# A minibinder against a carboxypeptidase regulatory-like domain

The target is a carboxypeptidase regulatory-like domain-containing protein from Planctomycetaceae. Its site is a face of strands and loops, where exposed hydrophobic side chains lie among charged and polar ones.

Target sequence: MYLMSRQFCFMAIMLGASLCLPACSQQTGPERFRVSGTVTYEGEPVPAGSISFEPDSSKGNSGPGTLVEIHDGKFDTGTRKGVIEGAMIARIIGYDGVKLPESDLGKTIFPQKSVSLELPAEDSTQDIELTADK

The starting design is a helical minibinder of 94 residues: DEDLEEFEDYLDAGELPEAYKALERYLTRKLKKNVSYKQILDKIFLISSFLRGMGYLPEEIYKKLIEKAEQVKNREEFEKYVKEYLEELRKVMQ

The binder's helix 1 meets target R32, L67, R80 and K81, while its helix 3 lies across the strands. All structures and changes in binding described here are predicted, not measured. Each trial mutates the incumbent, the best design so far, and is compared with it.

## The strand face and the basic patch

For this binder, S49F in helix 3 is predicted to hinder binding. Serine hydrogen-bonds to target E54 and R91, whereas phenylalanine only rests against them and I89. A nonpolar ring is probably a poor partner for these charged groups. S49 stays.

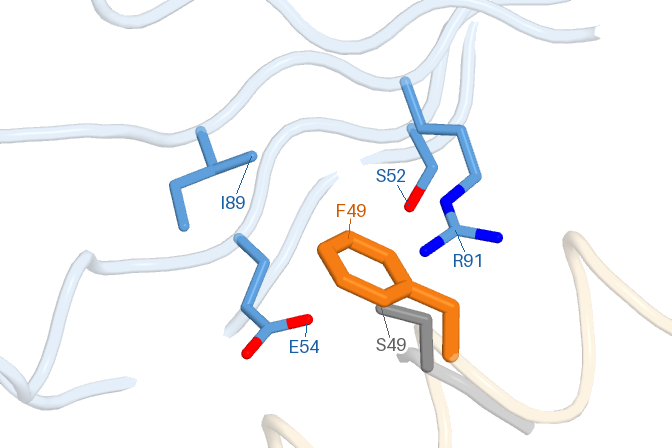
S49F beside target E54, I89 and R91, with the old side chain gray, the new one orange and target residues blue. Dashes in these pictures mark polar contacts in a single prediction; some don't hold up in repeat predictions, and the text doesn't count them.

The short version for E8Q in helix 1: likely worse binding. Glutamate forms a salt bridge with target R80 and a hydrogen bond to the L67 backbone. Glutamine touches L67 and K81 but makes neither bond, so similar shape seems insufficient. E8 stays.

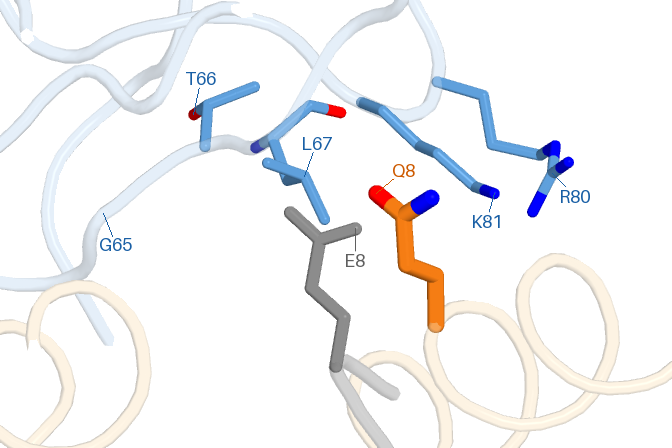
E8Q near target L67, R80 and K81.

As far as binding the target goes, E5D/N34G/D42N is predicted to be beneficial. The shorter acid at position 5 keeps its salt bridge to target R80, and loop position 34 remains marginal to target E102. In helix 3, D42 lay against target I93, while N42 hydrogen-bonds to target Y95 and T108. An amide can donate as well as accept such bonds, which may suit these hydroxyl-bearing neighbours, but no mutation is isolated. All three carry forward.

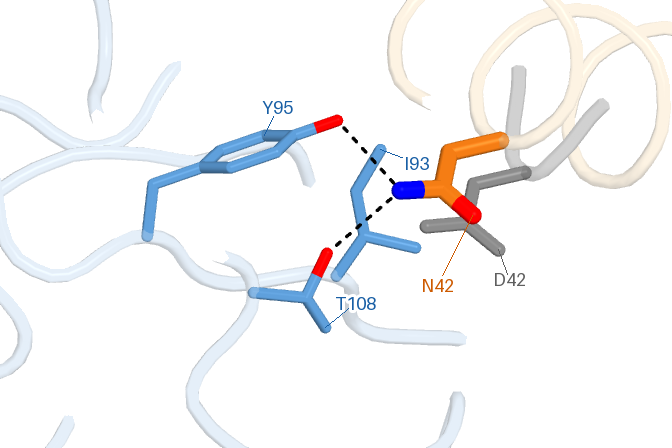
D42N among target I93, Y95 and T108.

For the new incumbent, E8Q is again expected to hinder binding. This time glutamine retains the hydrogen bond to the target's L67 backbone, but the R80 salt bridge still goes, and binder D5 shifts from R80 to K81. The missing charge is common to both trials and is the likely cause. E8 is retained.

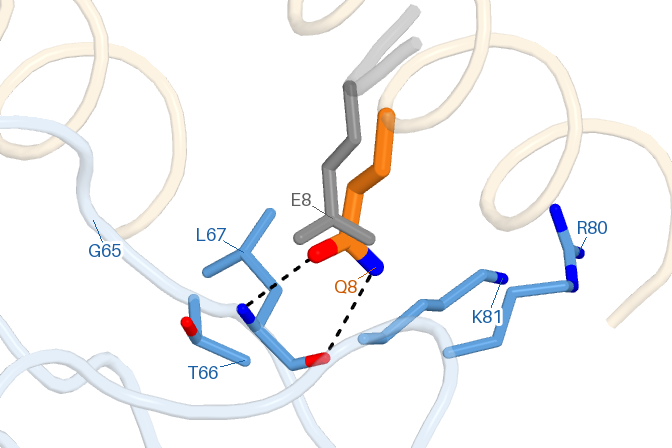
E8Q with target L67, R80 and K81.

## The loop around target S103

The short version for S36D: likely worse binding. This binder loop residue makes a backbone-to-backbone hydrogen bond with target E102, which gives way to simple contact with S103. An added acid may sit uneasily near E102 and D104. The mutation is dropped.

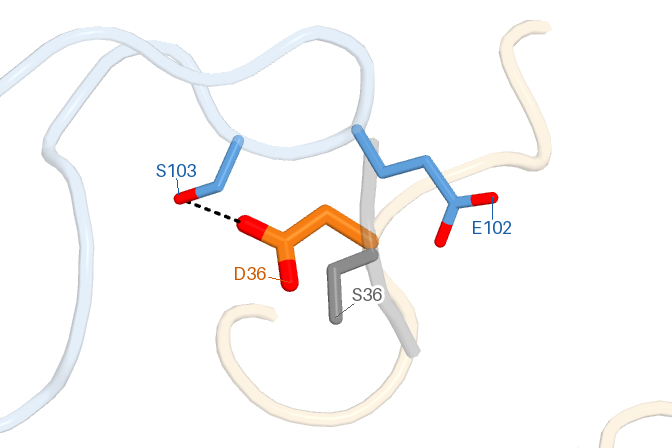
S36D beside target E102 and S103.

In terms of binding the target, Q39E/I66M/Y81F is computed to be beneficial. At position 39 in helix 3, glutamate touches target Y95 and L105 and hydrogen-bonds to S103, just as glutamine did. Binder positions 66 and 81, in helices 4 and 5, make no lasting target contact before or after. The contacts do not explain the gain, and the set is adopted together.

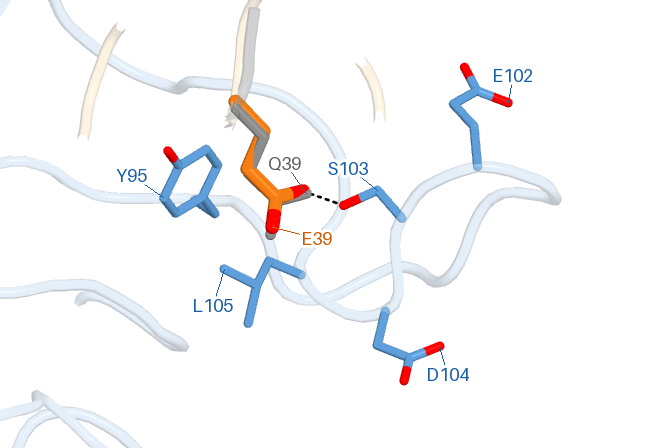
Q39E near target Y95, S103 and L105.

## Helix 1 and the flanks of helix 3

For this binder, E8L/V35Y/R52D is predicted to hinder binding greatly. Leucine keeps contact with target L67 but loses the backbone hydrogen bond and the R80 salt bridge. Binder D5 also releases R80, and D12 releases K81. Loop position 35 still only grazes target E102, while R52D in helix 3 removes a like charge near target R91 without gaining a partner. Given E8Q, position 8 is a plausible culprit, though the others may contribute. None is kept.

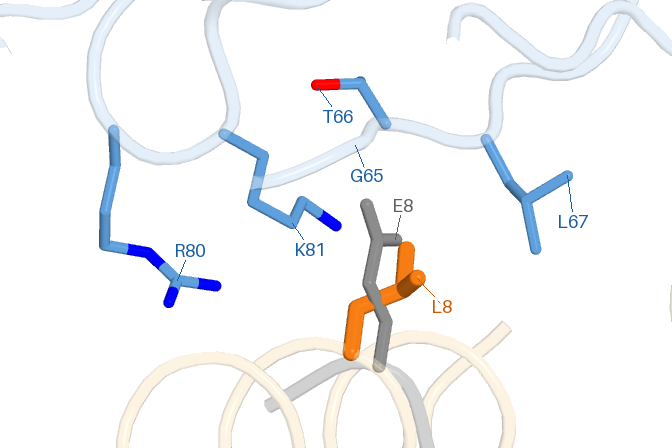
E8L near target L67, R80 and K81.

The short version for D12W in helix 1: likely far worse binding. Aspartate bridges target R32 and K81, while tryptophan merely leans on R32. Binder E8 switches from R80 to K81, and D9 loses K81, suggesting that D12 organizes the surrounding ion pairs. D12 stays.

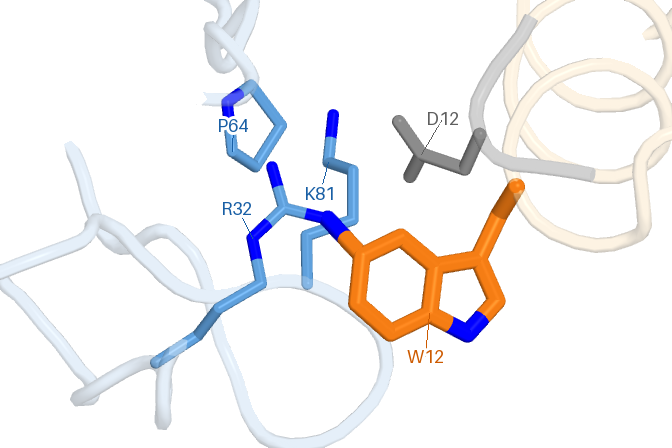
D12W near target R32 and K81.

As far as binding the target goes, F45W in helix 3 is expected to be beneficial. Phenylalanine only brushes target Q112, whereas the larger indole reaches R91, I93 and Q112. That broader contact appears to outweigh the loss of binder S49's hydrogen bonds to target E54 and R91. W45 joins the incumbent.

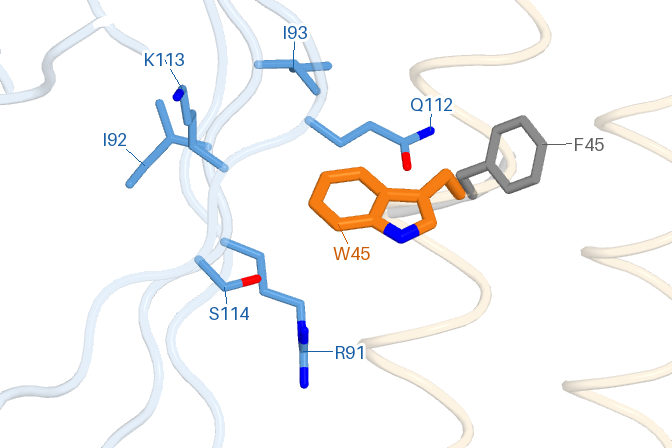
F45W against target R91, I93 and Q112.

For this binder, D5V/K30R/E39R is modelled as a major hindrance to binding. Valine touches target R80 without the salt bridge, and position 30 in helix 2 stays clear of the target. R39 trades the hydrogen bond to target S103 for a salt bridge with D104, which binder K33 loses. The new ion pair may simply replace an old one, but blame cannot be assigned to one mutation. The set is dropped.

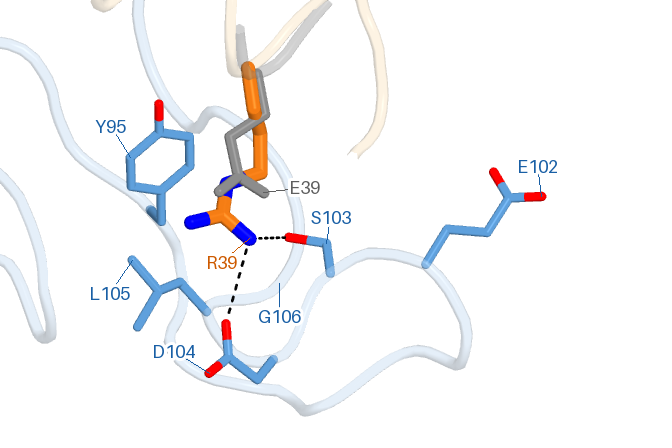
E39R near target Y95, S103, D104 and L105.

The short version for D12Q: likely much worse binding. Glutamine hydrogen-bonds to target R32 in place of the salt bridges to R32 and K81, and binder E8 and D9 are disturbed as with tryptophan. Since a polar replacement also fares badly, charge rather than bulk alone seems to matter. D12 remains.

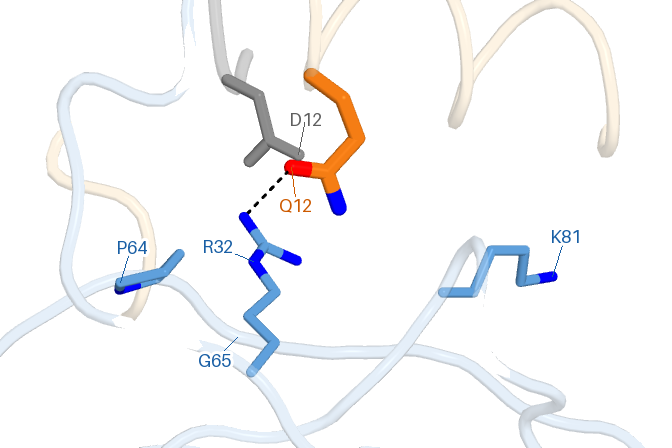
D12Q near target R32 and K81.

Where binding the target is concerned, E8A/V35A/S49K is predicted to be severely detrimental. No reliable placement of the binder emerges, so new contacts cannot be described. Alanine cannot reproduce E8's bonds to target R80 and L67, and lysine would put positive charge beside target R91, which S49 touches. Either could matter, while V35 was only peripheral. The incumbent stands.

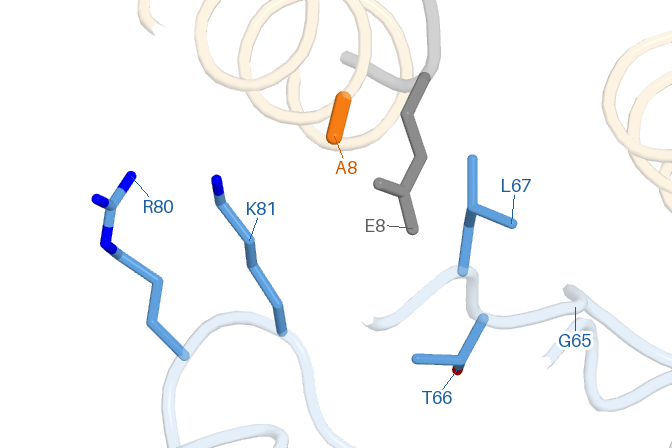
E8A with target L67, R80 and K81.

## Packing along helix 3

For this binder, M54I is predicted to help binding. Both side chains rest on target P64, and the salt bridge from binder K33 to target D104 disappears. A stiffer, branched side chain might fit the proline better, but the contacts show no clear reason for the gain. I54 carries forward.

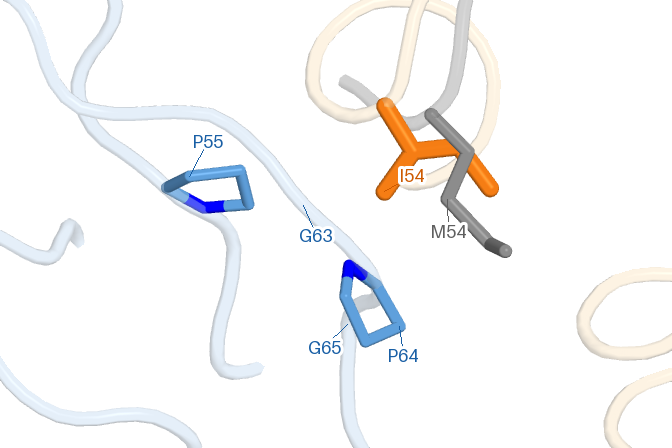
M54I beside target P64.

The short version for W45I: likely little change in binding. Tryptophan covers target R91, I93 and Q112 and by now hydrogen-bonds to Q112, which isoleucine scarcely reaches. However, binder L46 gains contact with target I93, and S49 recovers its hydrogen bond to R91. These adjustments may compensate, so a large ring does not appear essential. W45 stays.

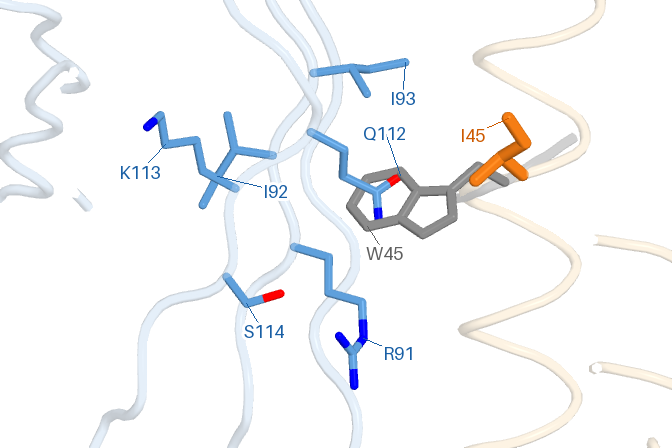
W45I near target R91, I93 and Q112.

## Polar contacts around the site

As far as binding the target goes, D5F is predicted to be about neutral. Phenylalanine remains against target R80 but gives up the salt bridge. Either the ring compensates or this ion pair matters less than those at binder positions 8 and 12. The result also hints that lost charge at position 5 does not explain D5V/K30R/E39R. D5 stays.

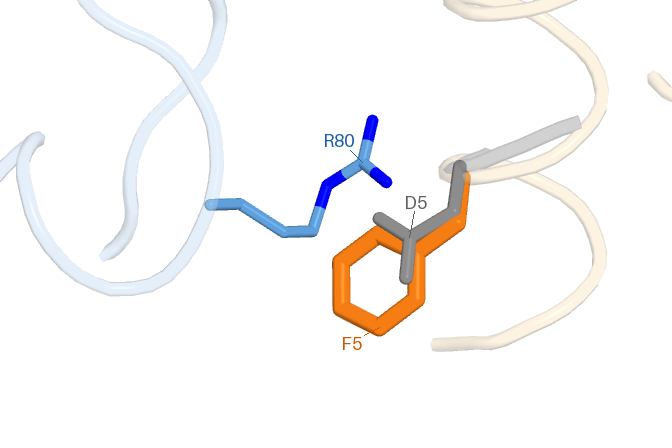
D5F beside target R80.

For this binder, E39D is expected to be roughly binding-neutral. The shorter acid keeps the target Y95 contact and S103 hydrogen bond but no longer reaches L105, and binder N42 loses its bond to target T108. Those lost contacts seem dispensable here. E39 is retained.

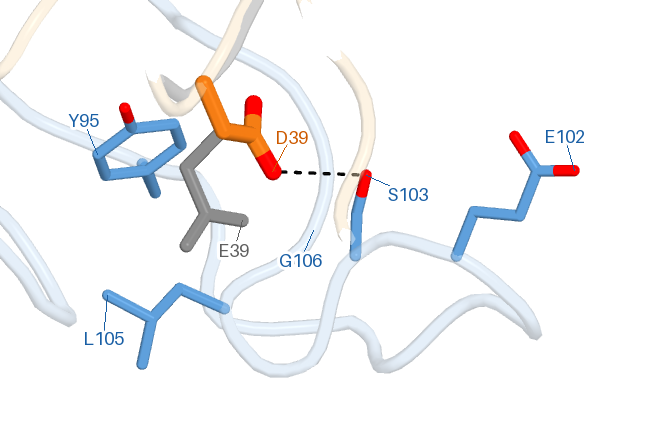
E39D near target Y95, S103 and L105.

The short version for E39D/F50E/R52Q: likely far worse binding. The binder no longer settles into a trustworthy position. Because E39D alone changes little, suspicion falls on the other mutations. Binder F50 in helix 3 covers target G65, T66 and L67, a surface probably ill suited to glutamate. R52Q removes a like charge near target R91 and seems less suspect, though it is not tested alone. None is kept.

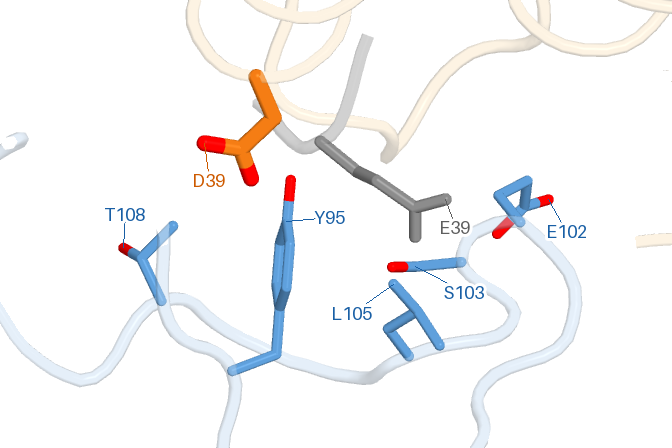
E39D with target Y95, S103 and L105.

For binding the target, V35T is computed to be essentially neutral. Valine and the similarly shaped threonine both only skim target E102, and the return of binder K33's salt bridge to target D104 brings no evident benefit. V35 stays.

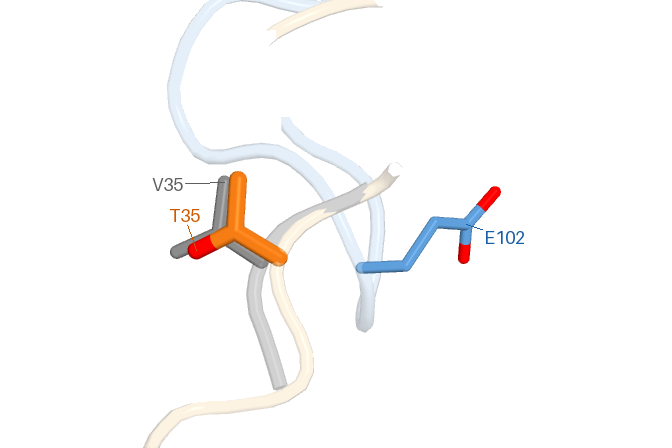
V35T near target E102.

## What the target wants

The best design carries E5D/N34G/Q39E/D42N/F45W/M54I/I66M/Y81F. It is predicted to bind far better than the start, with a confidently modelled interface.

Final sequence: DEDLDEFEDYLDAGELPEAYKALERYLTRKLKKGVSYKEILNKIWLISSFLRGIGYLPEEIYKKLMEKAEQVKNREEFEKFVKEYLEELRKVMQ

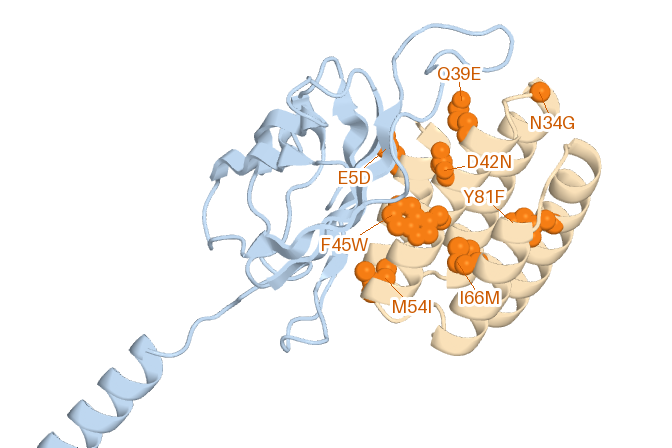
The final complex, with the target pale blue, the binder pale orange and side chains that differ from the start shown as orange spheres.

The predictions favor acids at binder positions 8 and 12, facing target R32, R80 and K81. Binder D9 shares this network but is never varied, while position 5 accepts aspartate or phenylalanine.

Along helix 3, they favor tryptophan at 45 near target R91, I93 and Q112, with isoleucine doing about as well, and isoleucine over methionine at 54 against target P64. Binder F50 appears worth keeping over target G65 to L67. N42 and E39 supply hydrogen bonds, though each arrives with other mutations, and aspartate also serves at 39. Binder K43 and L46 contact the strands but remain untested.

The predictions argue against removing the charge at binder position 8 or 12, replacing the small polar S49 with phenylalanine, or putting aspartate at 36. With less certainty, since these occur only in combinations, they also disfavor arginine at 39, lysine at 49 and glutamate at 50.